# Side-chain replacements in a minibinder against a Microbulbifer DUF6795 protein

The target is a DUF6795 domain-containing protein from Microbulbifer.

Target sequence: MSMFGGKEVFLFSKVSGYLTYENKPASHITLRRLVECDGENYEDTIETNSDGFFSLEALTKKERAILPKEFVSHQKLIAEYEGKEFLIWETVKRSEEENAELEGKTLDFKCELTDDTRFIHMMLHSIGTNCTWNN

Starting binder sequence: MTEKEKQEKIKEYNEQLEVIRKGMNGLEEIQIFLDHQISQAEKNGDSEEYLEFLKRQYRRTKEINRGLFLLYKAVDKKLKAVENA

This is the structural model for those sequences.
């Protein structure tokens, strides 16, 4: 890599899935994505469709390698349903690589909003989530 | 270095990495908890002093966790060097 060229880093890998509320599609609700990396904040939103489906493209940036720095991207997904907020995903991404959040697996979720947050411990990070995915 | 000494070093570094990893995981759980507490305090209109206390703890946990990650990488580098010796 050139010292003057940036490389593309993944602040939040592409993520898609289905949201449910009491086991029914959580249709036409707002999902907020919040990311903090290097003191910069990124936020975008999407609405689920009639099946409760959502898809958010990867959030990436160009990173200059002027000084040695740890890559750390703090990630949250929050659903807003009937005036209430539901945390569905919170973690710290410590690798610039695509899909590092699930150690290489695609972020393809099924999330029941009424489920409690549980903690999942990966090699170098913990995830707080009510989502499941294929192993 | 003897093969016995090499294996003892490898064991020591792996033990250090395990301790650091557990610390990182624990701090991340605390960060998530504090994030929830901050959100709740804002919704409830709790005092600015209490809100600032929570935010300060959140920043502290992020700083410590970053330090642990740097330490993890440093120890891992030493482990790799011994494994390849």
């Amino acid at each position: 890599m050139s010292m003057f060229g940036g490389k593309e880093v993944f602040l939040f890998s592409k993520v898609s899935g289905y949201l449910t509320y009491e086991n029914k599609p959580a249709s036409h609700i707002t999902l907020r994505r919040l990311v903090e990396c290097d003191g910069e904040n990124y936020e975008d939103t999407i609405e689920t469709n009639s099946d409760g489906f959502f898809s958010l493209e990867a959030l990436t940036k160009k990173e200059r390698a002027i000084l040695p720095k740890e890559f750390v991207s703090h990630q949250k997904l929050i659903a807003e349903y009937e005036g209430k907020e539901f945390l569905i995903w919170e973690t710290v991404k410590r690798s610039e690589e695509e899909n590092a959040e699930l150690e290489g697996k695609t972020l393809d979720f099924k999330c029941e909003l009424t489920d409690d947050t549980r903690f999942i411990h990966m090699m170098l990070h913990s995830i707080g989530t009510n989502c499941t995915w294929n192993n | 270095m003897t093969e016995k000494e090499k294996q003892e070093k490898i064991k020591e570094y792996n033990e250090q990495l395990e301790v650091i990893r557990k610390g990182m995981n624990g701090l991340e759980e605390i960060q998530i908890f504090l994030d929830h507490q901050i959100s709740q305090a804002e919704k409830n209109g709790d005092s600015e002093e209490y809100l600032e206390f929570l935010k300060r703890q959140y920043r502290r946990t992020k700083e410590i966790n970053r330090g642990l990650f740097l330490l993890y990488k440093a120890v891992d580098k030493k482990l790799k060097a011994v494994e390849n010796a």

Every structure and outcome described here is a computational prediction, and binding has not been measured.

## Trial 1: His43 and Tyr66

Histidine in place of the binder's Lys43, with tyrosine in place of Arg66, is predicted to boost binding greatly. Arg66 only rests against target Glu70, whereas tyrosine also reaches target Val72 and hydrogen-bonds to the Glu70 backbone. Binder Gln31 gains hydrogen bonds to target His74 and Glu90, and binder His36 to target Thr117. Since His43 has no stable partner, the tyrosine is the likelier cause. Both replacements enter the parent sequence, on which the next trial builds.

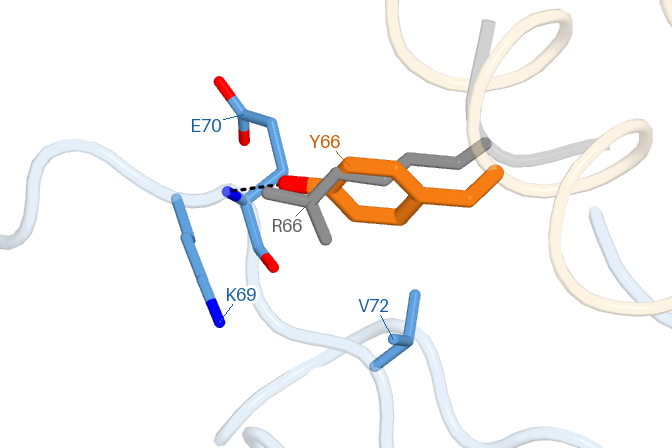
Tyrosine (orange) in place of binder Arg66 (gray), with target Lys69, Glu70 and Val72 in blue. The close-ups each come from a single predicted structure, whose polar contacts are dashed; a bond that most other predictions lack is treated as absent in the text.

## Trial 2: Leu32 and Tyr69

With leucine in place of Ile32 and tyrosine in place of Phe69, the binder ranks far worse, and the parent sequence stands. Ile32 lies against target Glu90, Phe119 and Gly128, and Phe69 against target Glu70, Val72 and Arg94. The variant cannot be placed reliably on the target, so its contacts offer no explanation.

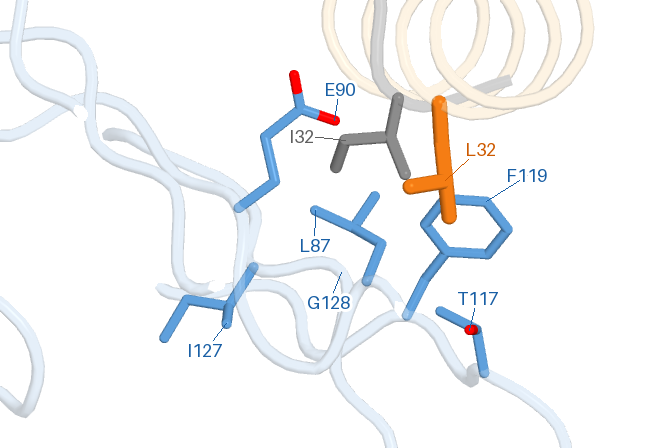
Leucine in place of binder Ile32, with target Glu90, Phe119 and Gly128.

## Trial 3: Asp28 and Tyr29

Aspartate in place of Glu28 and tyrosine in place of Glu29 leave the ranking about level. The shorter acid loses touch with target His125 but keeps the salt bridge to target Arg94 and the hydrogen bond to the backbone of target Ser126, which may be what matters most. Tyr29 still meets target Phe119 while giving up target His121. Neither is kept.

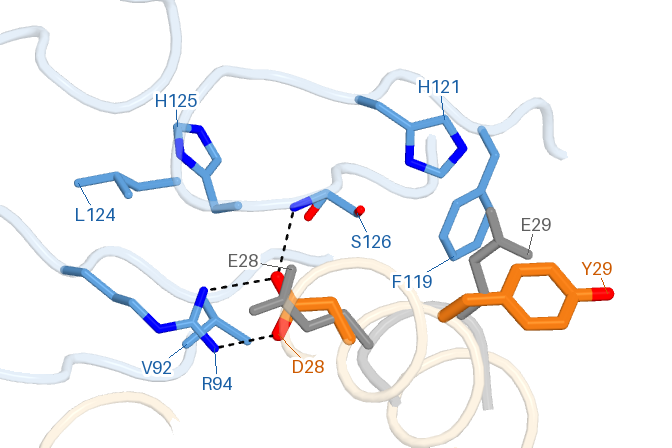
Aspartate and tyrosine in place of binder Glu28 and Glu29, with target Arg94, Phe119, His121 and Ser126.

## Trial 4: Leu29 and Phe31

Leucine in place of Glu29 and phenylalanine in place of Gln31 are predicted to diminish binding sharply, and are dropped. Neither new side chain can supply the original hydrogen bonds, from Glu29 to target His121 and from Gln31 to target His74 and Glu90. Trial 3 tolerates losing the His121 bond, so suspicion leans toward Phe31, though no dependable bound structure emerges to confirm it.

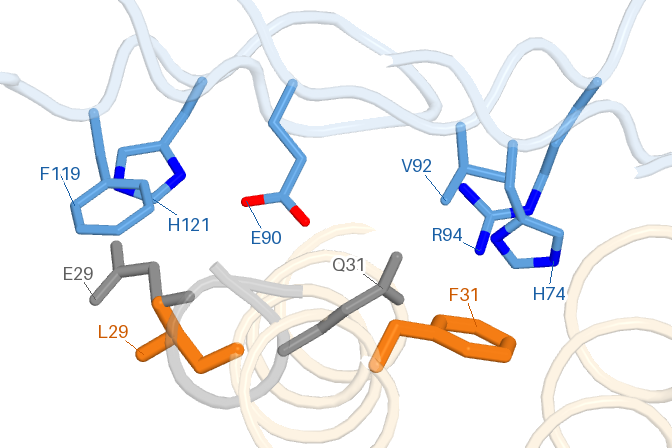
Leucine and phenylalanine in place of binder Glu29 and Gln31, with target His74, Glu90 and His121.

## Trial 5: Phe32 and Lys70

The binder ranks better with phenylalanine in place of Ile32 and lysine in place of Leu70. The ring retains isoleucine's partners and extends to target Thr91, Val92, Ser126 and Ile127, while Lys70 only grazes target Glu70, where leucine sat closely. A broad, flat side chain probably covers these target strands more fully. Both replacements join the parent sequence.

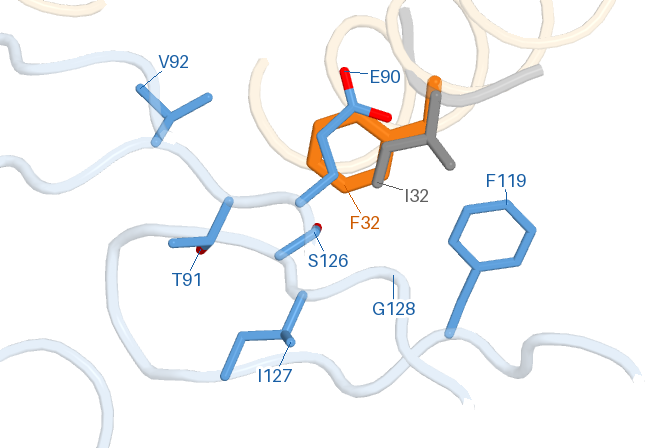
Phenylalanine in place of binder Ile32, with target Glu90, Val92, Phe119 and Ser126.

## Trial 6: Trp35 and Glu66

Tryptophan in place of Asp35, with glutamate in place of Tyr66, ranks far worse and is not retained. Trp35 lies against target Lys76 but cannot form aspartate's salt bridge to it. Glu66 forfeits the tyrosine's hold on target Glu70 and Val72, and binder Phe69 loses the same partners. Either replacement could be responsible.

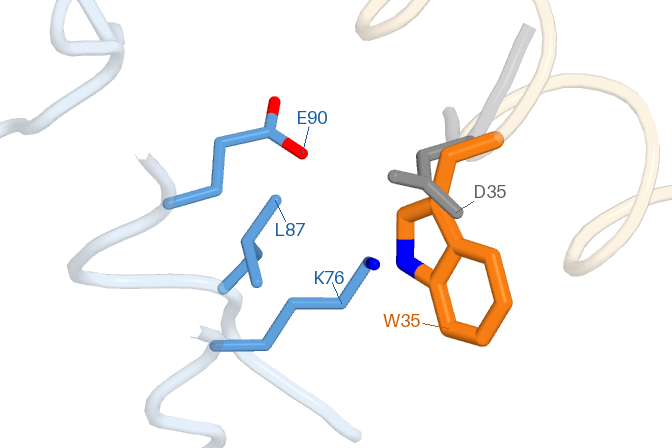
Tryptophan in place of binder Asp35, with target Lys76, Leu87 and Glu90.

## Trial 7: His31 and Asp66

Histidine in place of Gln31 and aspartate in place of Tyr66 are predicted to diminish binding greatly. Neither makes a lasting contact, so the hydrogen bond to target His74 disappears along with the tyrosine's interactions. Binder Lys73 also loses its salt bridge to target Glu70. An acid at 66 seems ill suited to a target loop that already carries one. The parent sequence is unchanged.

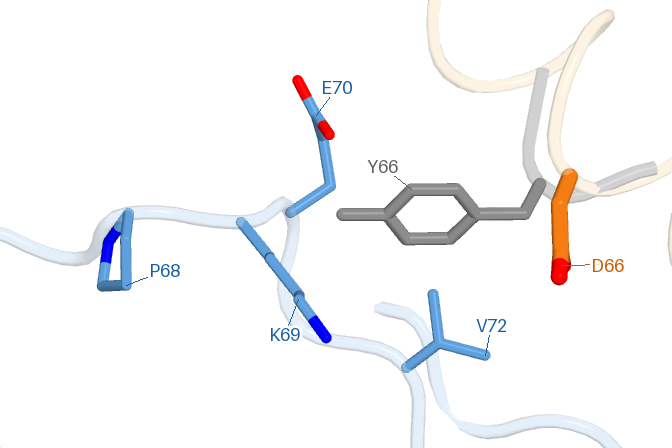
Aspartate in place of binder Tyr66, with target Lys69, Glu70 and Val72.

## Trial 8: Gln28, His39 and Ser73

A variant with glutamine in place of Glu28, histidine in place of Ser39 and serine in place of Lys73 ranks worse and is set aside. Gln28 keeps the bond to the backbone of target Ser126 but has no charge to pair with target Arg94. Ser73 offers target Glu70 only a hydrogen bond, and His39 finds no regular partner. The lost salt bridges plausibly explain the decline.

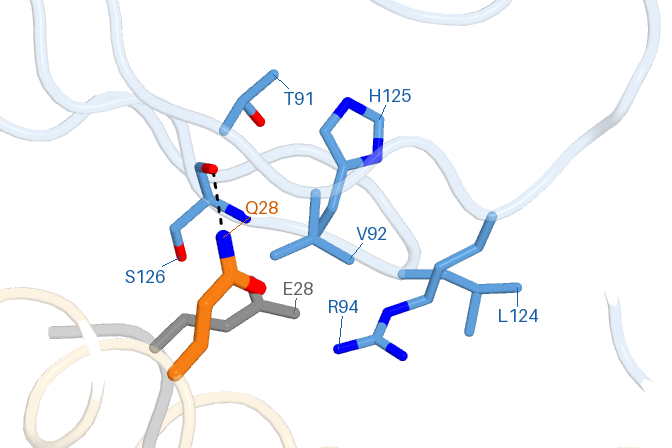
Glutamine in place of binder Glu28, with target Val92, Arg94 and Ser126.

## Trial 9: Leu28 and Tyr69

Leucine in place of Glu28 and tyrosine in place of Phe69 rank far worse, and neither is adopted. Leucine fits against glutamate's neighbours without its polar links to target Arg94 and Ser126. Tyr69 preserves the ring's contacts and adds a hydrogen bond to the Arg94 backbone. This points toward Leu28, although Tyr69 also features in the steep fall of trial 2.

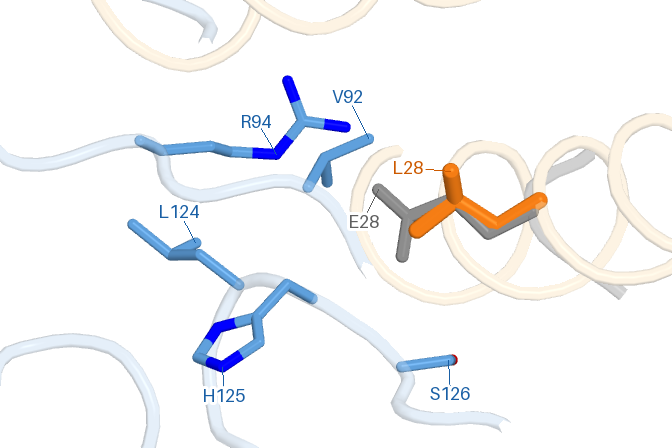
Leucine in place of binder Glu28, with target Val92, Arg94, His125 and Ser126.

## Trial 10: Gln25 and Ser43

Predicted binding is essentially unchanged by glutamine in place of Asn25 and serine in place of His43. Gln25 stays against target His121 but lacks asparagine's hydrogen bond to target Ser126, which therefore appears dispensable. Binder position 43 remains out of regular contact. The parent sequence stands.

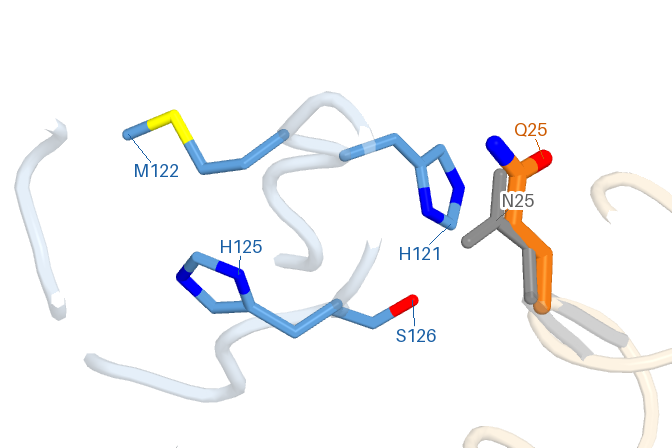
Glutamine in place of binder Asn25, with target His121 and Ser126.

## Trial 11: Thr32 and Asn35

Threonine in place of Phe32, with asparagine in place of Asp35, is predicted to diminish binding steeply. Threonine hydrogen-bonds to target Glu90, but of the ring's wide footprint it covers only target Phe119. Asn35 trades the salt bridge with target Lys76 for hydrogen bonds to Lys76 and Glu90. The new polar contacts apparently cannot repay the lost packing and charge pairing, and both replacements are discarded.

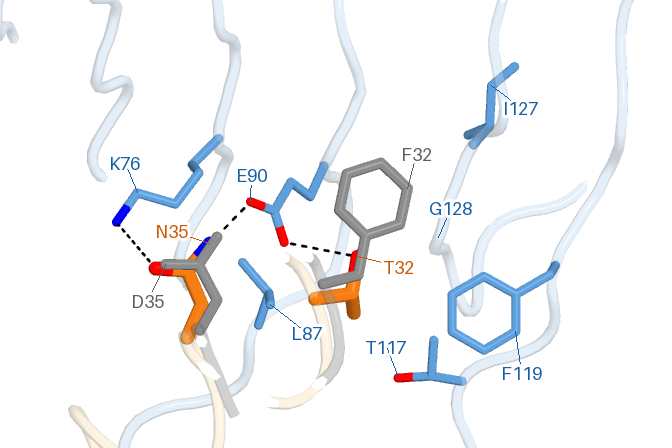
Threonine and asparagine in place of binder Phe32 and Asp35, with target Lys76, Glu90 and Phe119.

## Trial 12: Asn43 and Ala66

With asparagine in place of His43 and alanine in place of Tyr66, the design ranks worse and is not kept. Neither residue at 43 engages the target, so the cost probably lies with alanine, which is too short to reach target Glu70 and Val72. The salt bridge from binder Lys73 again vanishes with the tyrosine.

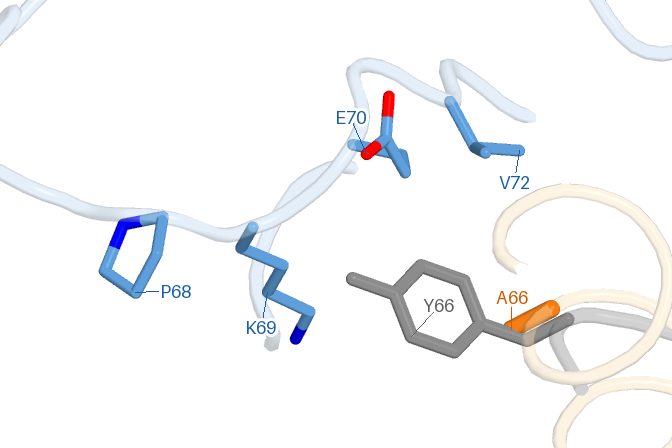
Alanine in place of binder Tyr66, with target Lys69, Glu70 and Val72.

## Trial 13: His25, Asp28 and Asp72

Histidine in place of Asn25, aspartate in place of Glu28 and aspartate in place of Tyr72 are together predicted to boost binding. His25 settles against the target loop at His121 and His125, hydrogen-bonding to its backbone at Met122 and Met123. Asp28 keeps the links to target Arg94 and the Ser126 backbone, while Asp72 largely withdraws from target Leu124. The histidine's new bonds are the most plausible gain, though their effect is not isolated. All three pass into the parent sequence.

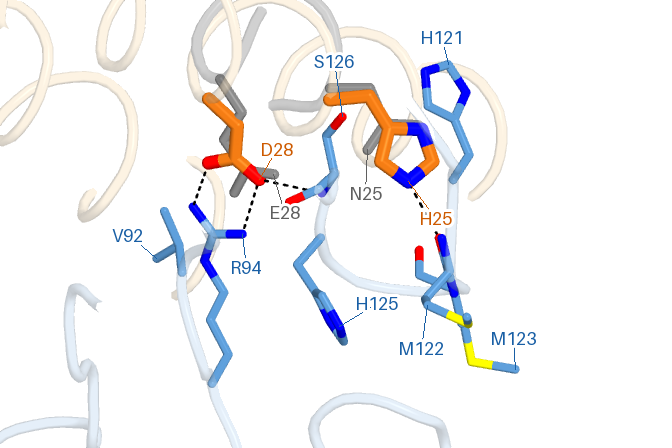
Histidine and aspartate in place of binder Asn25 and Glu28, with target Arg94, His121, Met122 and Met123.

## Trial 14: Pro29 and Ala66

Proline in place of Glu29 and alanine in place of Tyr66 rank worse than the parent sequence, which is retained. Proline touches target Phe119 but surrenders hydrogen bonds to target His121 and Ser126, and may strain the binder's first helix. Ala66 again leaves target Glu70 and Val72 uncovered, which might alone explain the result.

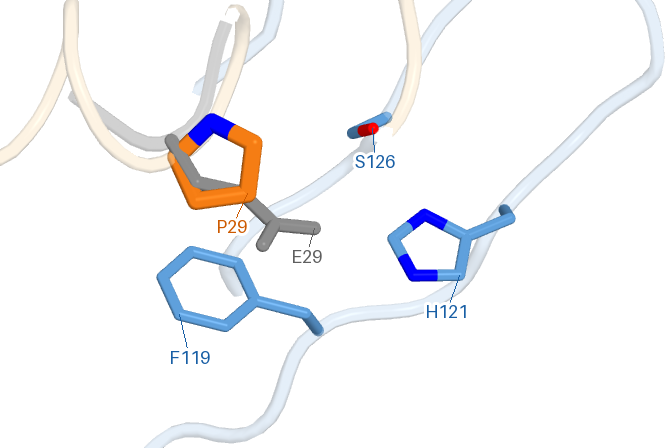
Proline in place of binder Glu29, with target Phe119, His121 and Ser126.

## Trial 15: Phe66 and Val69

Phenylalanine in place of Tyr66, with valine in place of Phe69, is predicted to diminish binding. Lacking the hydroxyl, Phe66 meets target Glu70 without bonding to its backbone. The smaller Val69 reaches only target Arg94, so neither position now covers target Val72. Both losses may contribute, and neither replacement is carried forward.

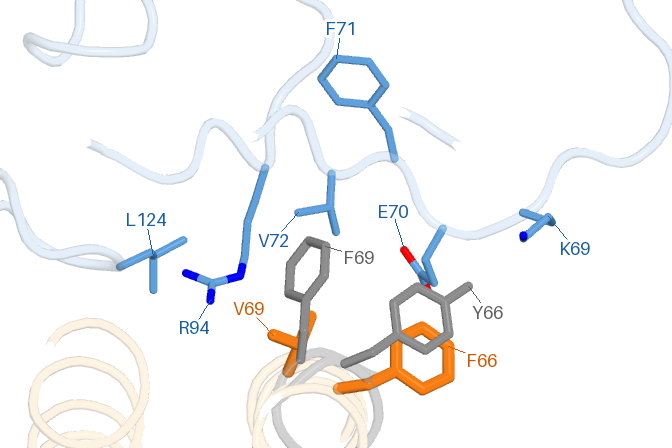
Phenylalanine and valine in place of binder Tyr66 and Phe69, with target Glu70, Val72 and Arg94.

## Trial 16: Val21, Asp29 and Asp65

The binder ranks far worse with valine in place of Arg21 and aspartate in place of both Glu29 and Asn65. Valine scarcely reaches target Met123 and Leu124, where arginine lay, and binder His25 loses its bond to Met123. Asp29 keeps its hydrogen bonds but no longer presses on target Phe119 or Ser126. Asp65 turns a hydrogen bond with target Arg94 into a salt bridge, seemingly too little to offset the lost reach. The parent sequence stands.

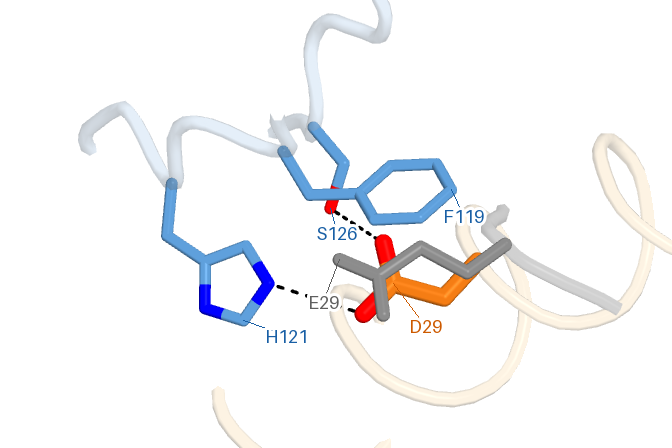
Aspartate in place of binder Glu29, with target Phe119, His121 and Ser126.

## Trial 17: Lys21, Leu32 and Tyr69

Lysine in place of Arg21, leucine in place of Phe32 and tyrosine in place of Phe69 are predicted to diminish binding severely, and are dropped. The originals rest on the target's Met123 loop, strands and Glu70 loop, respectively. As in trial 2, which shares Leu32 and Tyr69, no trustworthy arrangement of the complex results, leaving the cause unresolved.

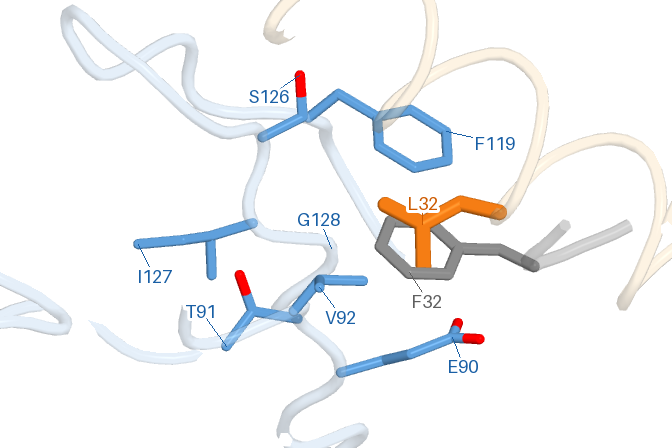
Leucine in place of binder Phe32, with target Glu90, Val92 and Phe119.

## Trial 18: Glu31, Ser35 and Arg62

Glutamate in place of Gln31, serine in place of Asp35 and arginine in place of Lys62 make little difference to the ranking. Each keeps a polar partner, which may explain the tolerance. Glu31 bonds to target His74, Ser35 holds target Lys76 by a hydrogen bond instead of a salt bridge, and Arg62 still pairs with target Glu36. None is adopted.

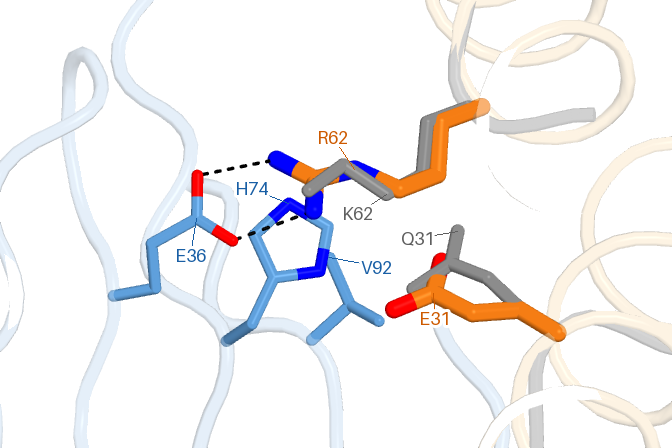
Glutamate and arginine in place of binder Gln31 and Lys62, with target Glu36, His74 and Val92.

## Trial 19: Ile60 and Val74

Isoleucine in place of Arg60 and valine in place of Ala74 rank about level with the parent sequence, which stays. Neither binder position has a persistent target contact before or after, consistent with the neutral result.

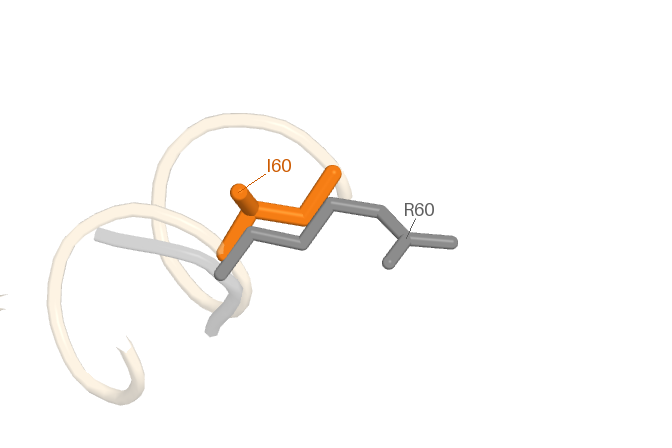
Isoleucine in place of binder Arg60, with no target residue near enough to show.

## The resulting design

The best design comes from trial 13 and ranks far better than the start, with a confidently predicted interface. It carries His25, Asp28, Phe32, His43, Tyr66, Lys70 and Asp72.

Final binder sequence: MTEKEKQEKIKEYNEQLEVIRKGMHGLDEIQFFLDHQISQAEHNGDSEEYLEFLKRQYRRTKEINYGLFKLDKAVDKKLKAVENA

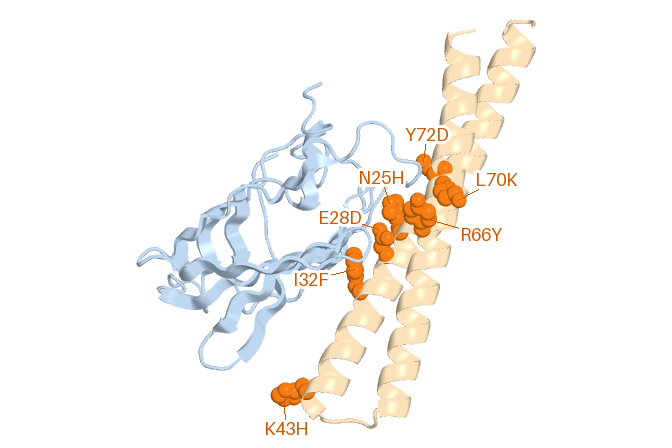
The whole final complex, with the target pale blue, the binder pale orange and side chains that differ from the start as orange spheres.

## What the target wants from a binder

On the binder's first helix, the predictions favor phenylalanine at 32 to cover the target's strands, either acid at 28 to link target Arg94 and Ser126, and histidine at 25 to bond with the backbone of target Met122 and Met123. Long side chains at 21 and 29 and polar ones at 31 and 35 appear to support this core.

On the second helix, they favor tyrosine at 66 and phenylalanine at 69 against target Glu70 and Val72, with positive charges at 62 and 73 for target Glu36 and Glu70. Binder positions 43, 60 and 74 seem to matter little.

The predictions disfavor designs with an uncharged residue at 28, leucine or threonine at 32, a ring at 31 or 35, or any tested departure from Tyr66 or Phe69. Because every trial combines replacements, these preferences for individual positions remain inferences.